Interviewer: The target is the immunity protein Imm1 from Actinosynnema.
Target sequence: MVTRLRISHQRGKPILAASVAELDAAIDLISGDSARQECPSMVEITIEEDPYGHAYIDAGIGVEQGFVHLNGPDTYRTTVGDPNAAGTVLYDCCGNGEDVPAREEVPLATVHAVLAAFLAHDGLIPDDHPDLHLSPTG
Starting binder sequence: MSRDEFDEIVDEVIEEVGIDSNFDADSPLGQRFYYRLARRMVENLGASPELIGKGALLLRDYLKKYHIKNPKFLVSLLQYVGRKVYREIKAMA

The predicted pose of the binder on its target:
């Protein structure tokens, strides 16, 4: 069975990605949209075949930076860039602003790596993944 | 339940309640929306009716996080928040 990611992009139909190449293309598309917006886009990423039986991702996809929230049934993990960064950064969530902790922002390449791991592990990214850290919800 | 099926439930509740571009997360109209949507979630899951109140509070709390400035995408935002709460209610069930 081939895992497909469903990426819910605000500007139209969701994007399905079943390979790293398709995932790269989706990220490039969303990053391009972010470059033309006042704030970068945030998207929802789910396992298409069972969207409510798996962990899911909220991902920020900017031009140079982004973030990942891995929302599991029992755990919540995020990217961390500069753990001492204060304040928030505004992301475009479905045309509306969401404040995201600035400390969670990482290079876009890191976002790509985490999303590729999400695909490769069928939504079950190992607990020791180097770019994801346990976090209180918030 | 598919994403499309769930989003249709949200659309139905939006229409039933009469949500429009003047939506305010803390209004009585908002409270009716949260309660009705939460009830549809709990019924769909076959979960305890006691979770309806929790679902309604979660819907309100999530929506209060957003800077709702663009009513053009209000439906998409309500669907997105709805899916987040549905997953949380499912985990409690």
């Amino acid at each position: 069975m081939v895992t497909r990611l469903r990426i819910s992009h605000q500007r139209g139909k969701p994007i399905l990605a079943a390979s790293v190449a398709e995932l790269d293309a989706a990220i490039d598309l969303i990053s391009g949209d972010s470059a033309r917006q006042e704030c970068p886009s945030m998207v929802e990423i789910t396992i298409e075949e069972d969207p409510y039986g798996h962990a899911y991702i909220d991902a920020g996809i900017g031009v140079e930076q982004g973030f990942v929230h891995l929302n599991g049934p029992d755990t919540y993990r995020t990217t961390v860039g500069d753990p001492n960064a204060a304040g928030t950064v505004l992301y475009d969530c479905c045309g509306n602003g969401e404040d995201v902790p600035a400390r969670e922002e990482v290079p876009l390449a890191t976002v790509h790596a985490v999303l590729a791991a999400f695909l490769a592990h069928d939504g079950l990214i190992p607990d020791d993944h180097p770019d994801l850290h346990l976090s209180p919800t918030g | 339940m598919s994403r499309d099926e769930f989003d249709e439930i949200v659309d139905e509740v939006i229409e039933e309640v009469g949500i429009d571009s003047n939506f305010d997360a803390d209004s009585p109209l908002g409270q009716r929306f949260y309660y009705r949507l939460a009830r549809r979630m709990v019924e769909n899951l076959g979960a305890s009716p006691e979770l309806i109140g929790k679902g309604a509070l979660l819907l309100r709390d999530y929506l209060k996080k957003y800077h709702i400035k663009n009513p053009k995408f209000l439906v998409s935002l309500l669907q997105y928040v709805g899916r987040k709460v549905y997953r949380e209610i499912k985990a409690m069930a």
Both the structures and the binding outcomes here are computed predictions of how good the interface looks, and no experiment stands behind them. The first design carries p.Asp4Ala and p.Arg87Gly. What do they do to the binder's predicted affinity for the target?

Designer: In the parent, Asp4 on helix 1 forms a salt bridge with the target's Arg6. Arg87 on helix 4 pairs with the target's Glu44 and lies against its Tyr52 and Tyr56. The predicted affinity drops by a wide margin, so the parent stays. The model finds no dependable docking for this design, so there are no new contacts to read. Both mutations remove a charge that has an opposite partner on the target, which is the likely reason, though the two can't be separated.

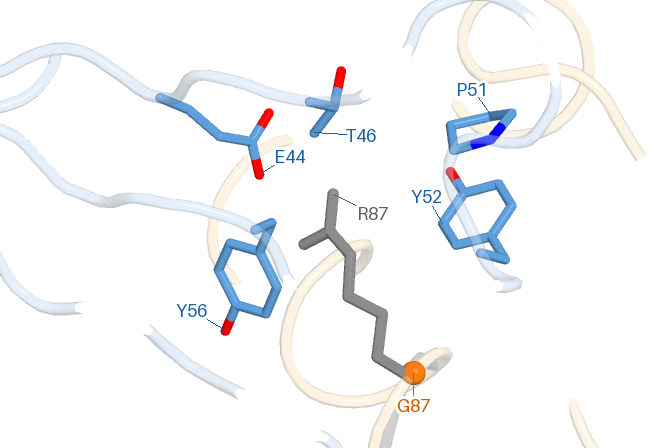
Close-up of p.Arg87Gly modelled onto the parent's pose, with the old residue gray, the new one orange and target residues Glu44, Thr46, Pro51, Tyr52 and Tyr56 blue. The close-ups each come from a single predicted structure, whose polar contacts are dashed; the text goes by what most predictions agree on, which may be fewer bonds.

Interviewer: Next come p.Ser2Thr and p.Arg3His. Is predicted binding lower or higher?

Designer: Ser2, in the leading loop, only grazes the target's Tyr52. Arg3, at the start of helix 1, has mixed company: it bridges to the target's Glu44 and hydrogen-bonds to Ser8, but it also sits near Arg6, which carries the same charge. Predicted binding is higher, and this design becomes the parent. His3 still rests on Arg6 and now hydrogen-bonds to Glu44, while Thr2 lightly touches Pro51 and Tyr52. Easing the repulsion with Arg6 is a plausible reason.

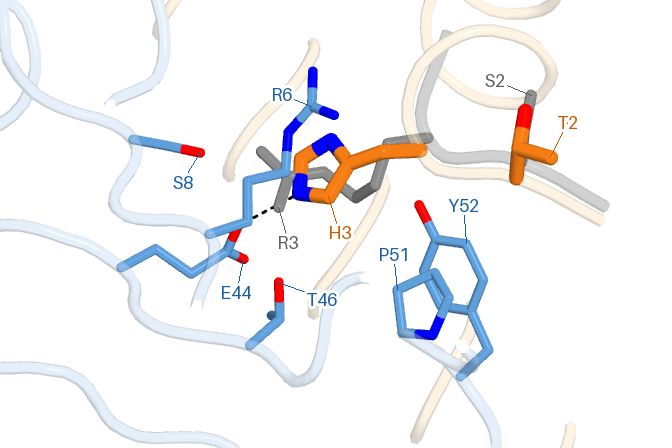
Close-up of p.Arg3His and p.Ser2Thr, with target residues Arg6, Ser8, Glu44, Thr46, Pro51 and Tyr52.

Interviewer: Now four together: p.Ile68Leu, p.Tyr80Ser, p.Arg83Ile and p.Lys84Ile. Are they an upgrade?

Designer: Ile68, in a loop, just brushes the target's Asn96. The other three line helix 4. Tyr80 hydrogen-bonds to the target's Asp58 and covers Glu44, Cys93 and Cys94. Arg83 bridges to Glu44, and Lys84 bridges to Asp58 and hydrogen-bonds to Tyr56. The prediction says no, a severe downgrade, and the parent is kept. No trustworthy pose emerges. Two positive charges facing target acids become greasy side chains, which probably hurts, but the set can't be split.

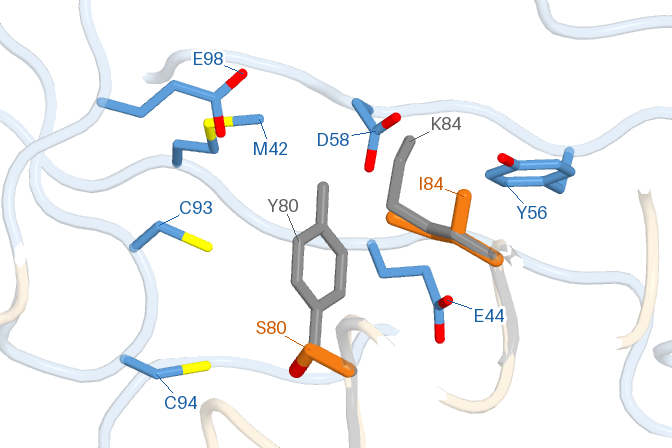
Close-up of p.Tyr80Ser and p.Lys84Ile modelled onto the parent's pose, with target residues Met42, Glu44, Tyr56, Asp58, Cys93, Cys94 and Glu98.

Interviewer: What do p.Ile68His, p.Phe73His, p.Ser76Glu and p.Gln79Glu do to the predicted affinity?

Designer: Ile68 grazes the target's Asn96. On helix 4, Phe73 covers the target's Cys94 and Gly95, Ser76 sits on Cys94, and Gln79 has no lasting contact. The mutations raise the predicted affinity, and the design becomes the new parent. His73 and Glu76 keep the contacts of the residues they replace, and His68 grazes Gly95 as well as Asn96. Elsewhere, Tyr66 gains Asn96 and Leu77 gains Cys94, while Arg87 loses a hydrogen bond to the backbone of Pro51. That mixed exchange doesn't clearly explain the gain.

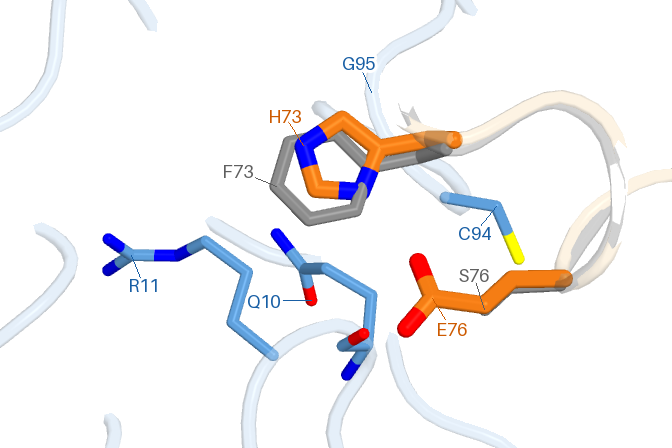
Close-up of p.Phe73His and p.Ser76Glu, with target residues Gln10, Arg11, Cys94 and Gly95.

Interviewer: Then p.Phe6Asp, p.Glu76Asp, p.Tyr80Arg and p.Arg83Ala. Is predicted binding lower or higher?

Designer: Phe6 on helix 1 rests against the target's Tyr52, and Glu76 lies on Cys94. Tyr80 hydrogen-bonds to Asp58 and covers Glu44 and the two cysteines, while Arg83 holds its salt bridge with Glu44. Predicted binding is far lower, so the parent stands. Again the model can't place the binder reliably. Losing an aromatic contact and a charge pair at once is a reasonable explanation, with no way to say which matters more.

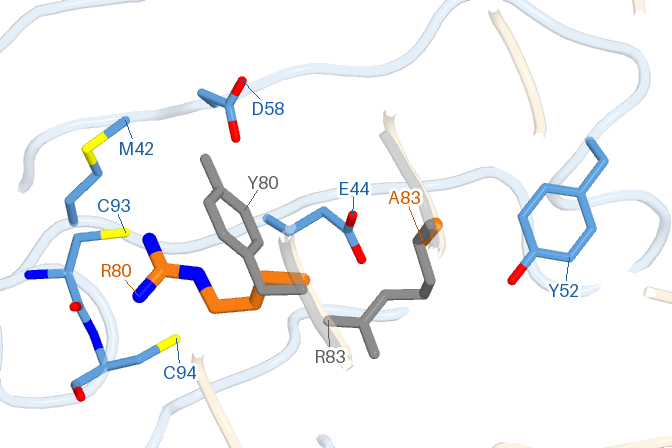
Close-up of p.Tyr80Arg and p.Arg83Ala modelled onto the parent's pose, with target residues Met42, Glu44, Tyr52, Asp58, Cys93 and Cys94.

Interviewer: Are p.Ser21Asp and p.Leu77Val an upgrade?

Designer: Ser21 is in a loop away from the target, and Leu77 on helix 4 packs against the target's Cys94. In the predictions they are a sidegrade: about level, and the parent is retained. Val77, being smaller, only skims Cys94 and Asn96. Meanwhile the binder's Asp11 picks up a salt bridge with the target's Arg11, and Glu76 and Glu79 lean on that arginine too. The looser packing and the new charge contacts may offset each other.

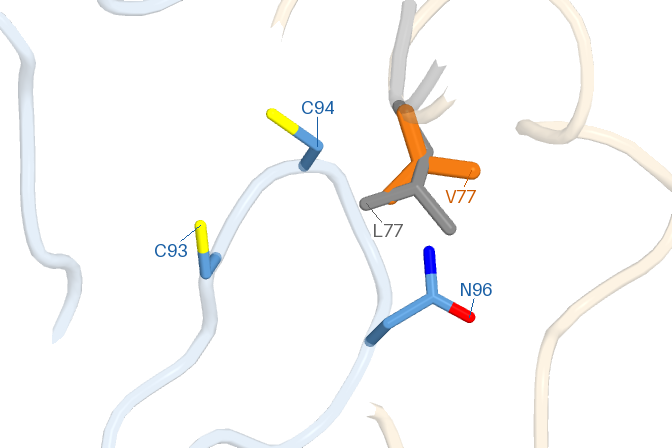
Close-up of p.Leu77Val, with target residues Cys93, Cys94 and Asn96.

Interviewer: What do p.Phe6Leu and p.Arg83Tyr do to the predicted affinity?

Designer: Phe6 packs on the target's Tyr52. Arg83 touches that tyrosine too and bridges to Glu44. The pair lowers the predicted affinity sharply, and the parent remains. Yet the new contacts look busy: Tyr83 reaches Glu44, Thr46, Pro51 and Tyr52 and hydrogen-bonds to the backbone of Pro51, and Leu6 stays on Tyr52. What is missing is the salt bridge to Glu44, along with Met1's contact with Tyr52. An uncharged tyrosine can't replace that charge pairing, which may be the main cost.

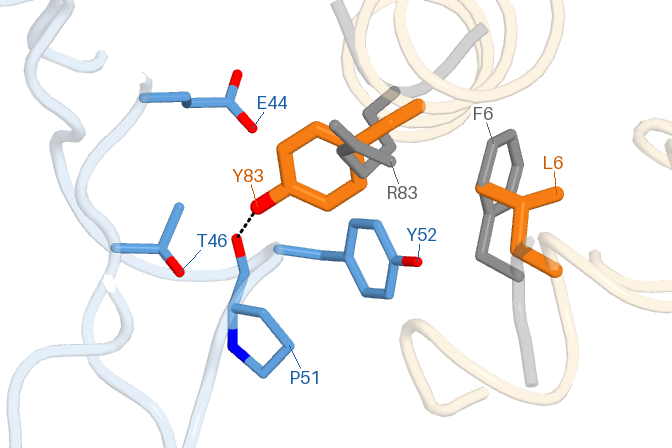
Close-up of p.Arg83Tyr and p.Phe6Leu, with target residues Glu44, Thr46, Pro51 and Tyr52.

Interviewer: The next design has p.Phe6Tyr and p.Lys84Arg, both fairly conservative. Is predicted binding lower or higher?

Designer: Phe6 sits on the target's Tyr52, while Lys84 bridges to Asp58 and hydrogen-bonds to Tyr56. Predicted binding is much lower, and the parent holds. Tyr6 still covers Tyr52, and Arg84 keeps the salt bridge but loses the hydrogen bond to Tyr56. Met1 also leaves Tyr52, while His3 gains Thr46 and Pro51. Those changes seem too small to explain so large a fall.

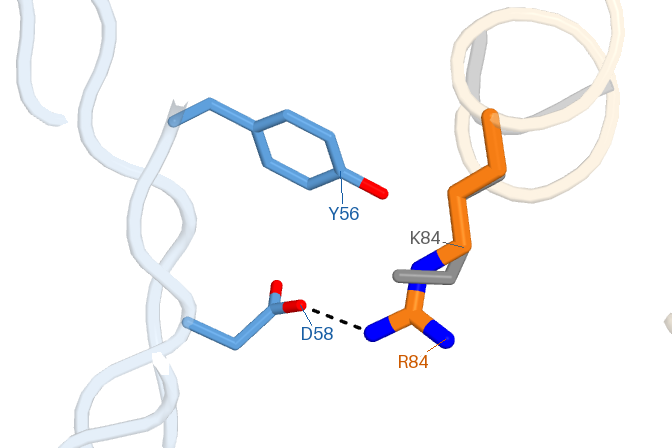
Close-up of p.Lys84Arg, with target residues Tyr56 and Asp58.

Interviewer: Are p.His67Asp, p.Lys72Glu and p.Leu77Val an upgrade?

Designer: His67, in a loop, and Lys72, on helix 4, have no steady contact with the target. Leu77 packs on its Cys94. Yes, a predicted upgrade, and this is the new parent. Val77 stays on Cys94, and Asp67 and Glu72 still touch nothing. Asp11 now bridges to the target's Arg11, joined by Val75 and Glu76, though Asn70 gives up a backbone hydrogen bond to Asn96. The extra negative charge may suit a target arginine, but that salt bridge also appears in the level design with p.Ser21Asp, so it can't be the whole story.

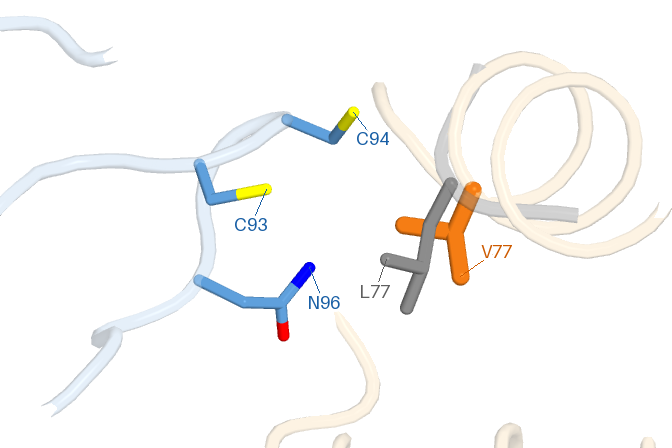
Close-up of p.Leu77Val, with target residues Cys93, Cys94 and Asn96.

Interviewer: What do p.His3Asn and p.Arg87Ser do to the predicted affinity?

Designer: His3 rests on the target's Arg6. Arg87 bridges to Glu44 and lies along Tyr52 and Tyr56. Together they lower the predicted affinity drastically, so the parent is unchanged. The predicted docking is too uncertain to list contacts. Serine is short and uncharged, so it can't pair with Glu44 as arginine does; that is the likelier problem, though the change at position 3 may contribute.

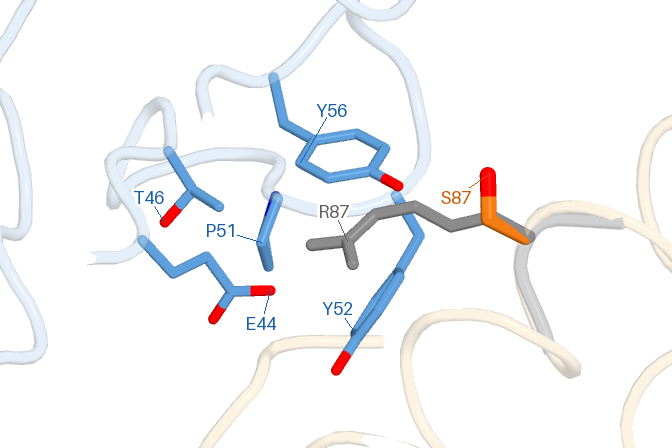
Close-up of p.Arg87Ser modelled onto the parent's pose, with target residues Glu44, Thr46, Pro51, Tyr52 and Tyr56.

Interviewer: With p.Asp11Glu and p.Glu79Tyr, is predicted binding lower or higher?

Designer: Both old residues, Asp11 on helix 1 and Glu79 on helix 4, form salt bridges with the target's Arg11. Predicted binding is lower, plainly but not drastically, and the parent stays. Tyr79 still packs on Arg11 and hydrogen-bonds to it, but Glu11 has no steady contact. Both salt bridges are gone, and one hydrogen bond probably doesn't make up for them.

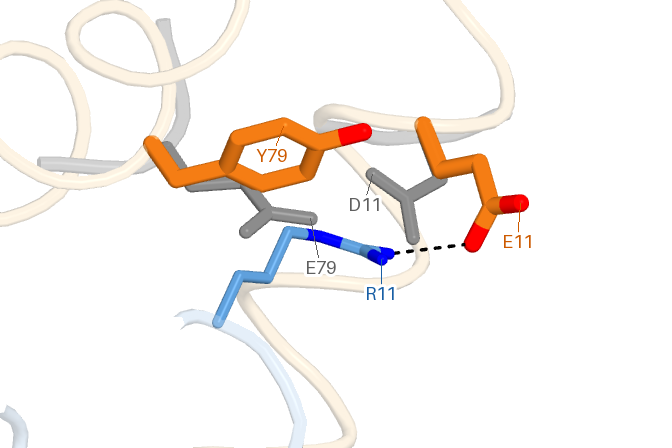
Close-up of p.Glu79Tyr and p.Asp11Glu, with target residue Arg11.

Interviewer: Are p.Thr2Ile and p.Glu76His an upgrade?

Designer: Thr2 brushes the target's Pro51 and Tyr52, and Glu76 lies against Arg11 and Cys94. No, the predictions show a steep downgrade, and the parent is kept. The model has no firm placement for this design. Histidine lacks glutamate's negative charge beside Arg11, which may be part of it, but p.Thr2Ile can't be cleared.

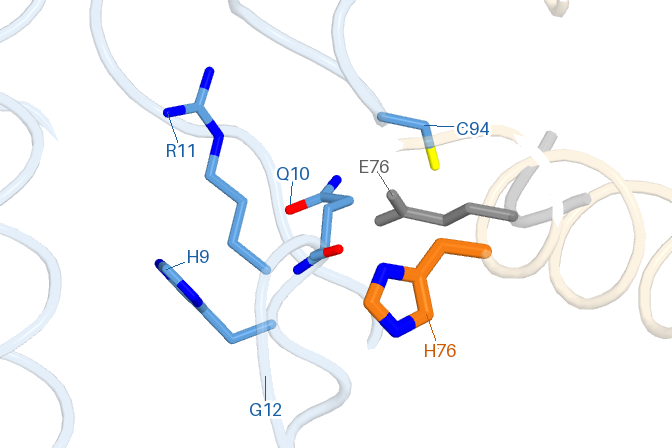
Close-up of p.Glu76His, with target residues His9, Gln10, Arg11, Gly12 and Cys94.

Interviewer: What do p.Gly30Ala and p.Arg36Val do to the predicted affinity?

Designer: Both positions are on helix 2, and neither old residue touches the target. They raise the predicted affinity, and the design becomes the parent. Ala30 and Val36 make no contact either; the one gain is a hydrogen bond from the backbone of His68 to the target's Asn96. The contacts don't really explain the improvement. Alanine generally suits a helix better than glycine, so a steadier binder is one possibility.

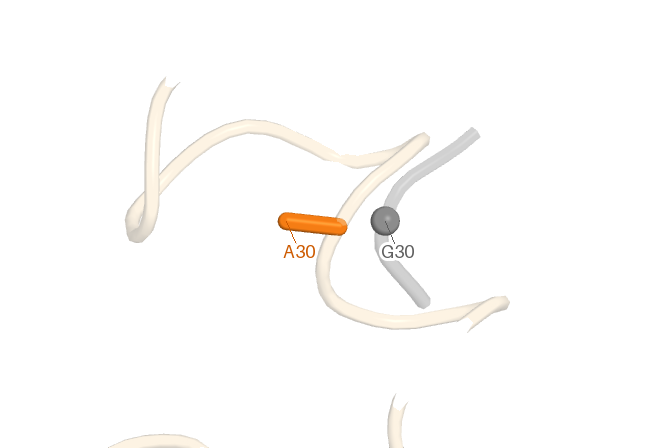
Close-up of p.Gly30Ala, with no target residue close enough to be drawn.

Interviewer: Now p.His73Ser, p.Val75Arg and p.Glu76Ser, all on helix 4. Is predicted binding lower or higher?

Designer: His73 packs on the target's Cys94 and Gly95, Val75 on Arg11, and Glu76 on Arg11 and Cys94. Predicted binding is far lower, and the parent stays. Ser73 and Ser76 make only faint contact, and Arg75 makes none. Asp11 loses its bridge to Arg11, and hydrogen bonds from His68 and Asn70 vanish, while His3 gains one to Ser8. Adding a positive charge and removing a negative one near a target arginine is a likely cause.

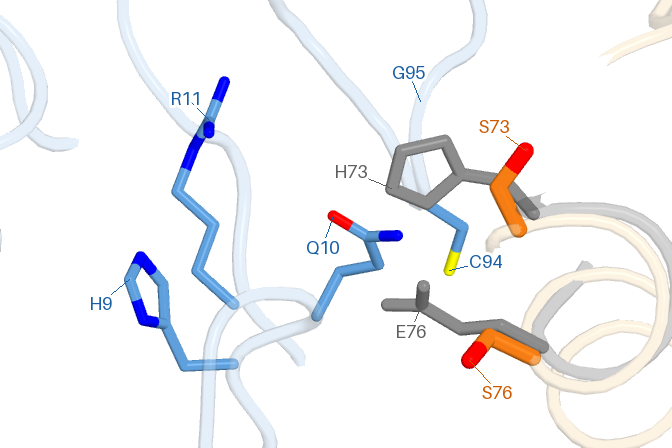
Close-up of p.His73Ser and p.Glu76Ser, with target residues His9, Gln10, Arg11, Cys94 and Gly95.

Interviewer: Are p.Ala30Tyr, p.Glu76Ser, p.Val77Leu and p.Lys90Arg an upgrade?

Designer: Ala30 is clear of the target. Glu76 touches Arg11 and Cys94, Val77 packs on Cys94, and Lys90, late in helix 4, hydrogen-bonds to the backbone of Tyr52. No, a large predicted downgrade; the parent remains. Leu77 adds Asn96, Arg90 keeps its hydrogen bond and packs on Tyr52, and Tyr66 gains Cys93 and Glu98. However, Ser76 no longer reaches Arg11, and Asp11 and Val75 let go of it as well. Weaker hold on that arginine fits the result, although Tyr30 could also be disruptive.

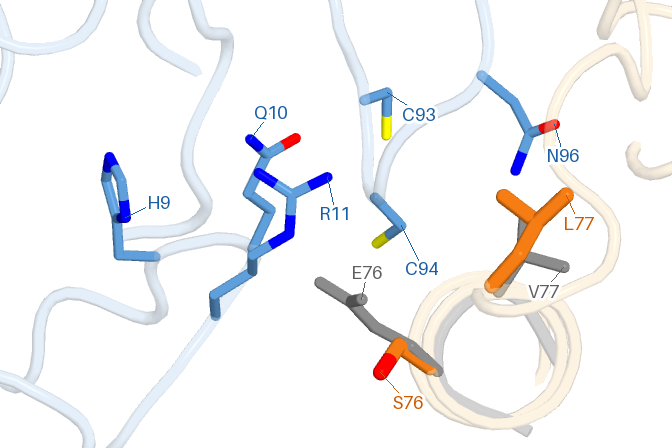
Close-up of p.Glu76Ser and p.Val77Leu, with target residues His9, Gln10, Arg11, Cys93, Cys94 and Asn96.

Interviewer: What do p.His3Asn, p.Phe6Leu, p.Lys84Leu and p.Arg87Tyr do to the predicted affinity?

Designer: His3 rests on the target's Arg6 and Phe6 on Tyr52. Lys84 bridges to Asp58 and hydrogen-bonds to Tyr56. Arg87 bridges to Glu44, hydrogen-bonds to the backbone of Pro51 and packs on Tyr52 and Tyr56. The set lowers the predicted affinity heavily, leaving the parent in place. No credible pose comes out. Two positive charges opposite target acids disappear, the probable main loss.

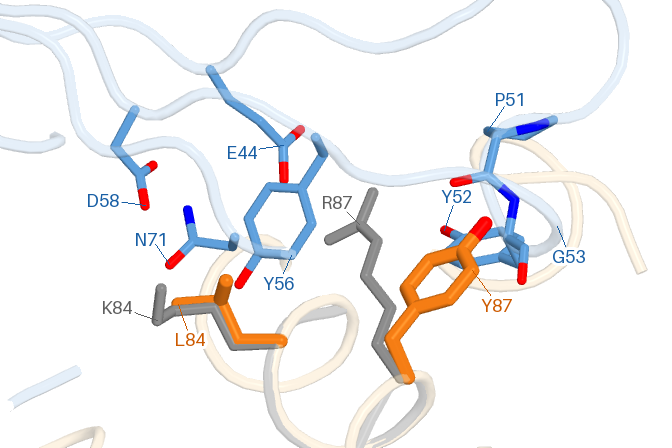
Close-up of p.Arg87Tyr and p.Lys84Leu modelled onto the parent's pose, with target residues Glu44, Pro51, Tyr52, Gly53, Tyr56, Asp58 and Asn71.

Interviewer: And p.Glu76Ser with p.Leu78Met: is predicted binding lower or higher?

Designer: Glu76 lies on the target's Arg11 and Cys94, while Leu78 has no steady contact. Predicted binding is far lower, so the parent stands. Ser76 just skims Gln10 and Cys94, and Met78 touches nothing. Asp11 and Val75 lose Arg11, and His68 loses its backbone hydrogen bond to Asn96. Losing the negative charge at position 76 is the likely reason, though p.Leu78Met is not ruled out.

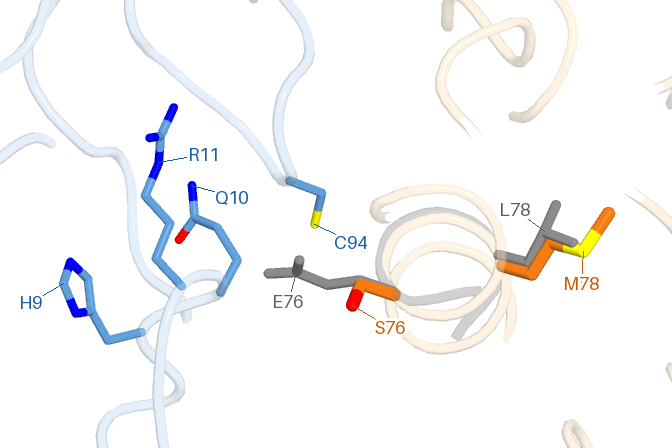
Close-up of p.Glu76Ser and p.Leu78Met, with target residues His9, Gln10, Arg11 and Cys94.

Interviewer: Which design ends up best?

Designer: The one with p.Gly30Ala and p.Arg36Val, built on the three earlier sets that were carried forward. It is predicted to be far better than the start.
Final binder sequence: MTHDEFDEIVDEVIEEVGIDSNFDADSPLAQRFYYVLARRMVENLGASPELIGKGALLLRDYLKKYDHKNPEHLVEVLEYVGRKVYREIKAMA

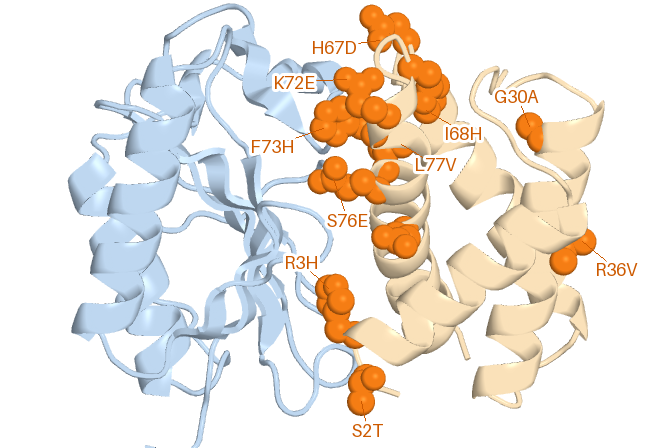
The whole final complex, with the target pale blue, the binder pale orange and the side chains that differ from the start shown as orange spheres.

Interviewer: So what does this target want from a binder?

Designer: The predictions favor matching its charges. Arg83 and Arg87 face the target's Glu44, and Lys84 faces Asp58; every design that changes one of them falls far behind, even when Lys84 becomes arginine. On the other side, keep acids near the target's arginines: Asp4 by Arg6, and Asp11, Glu76 and Glu79 around Arg11. Avoid serine, histidine or even aspartate at 76, and avoid an arginine at 75.

Between those charges, the predictions favor aromatic residues: Phe6 on Tyr52, and Tyr80 over the cysteines with its hydrogen bond to Asp58. Position 3 does well as histidine, while both designs with asparagine there do badly. Position 77 accepts leucine or valine, so a modest greasy side chain seems to be enough. Positions 30, 36, 67 and 72 don't touch the target, yet they change in designs that improve, so residues away from the interface deserve attention too.

The caution is that every design here combines mutations, so these are patterns across sets, not proof for any single residue.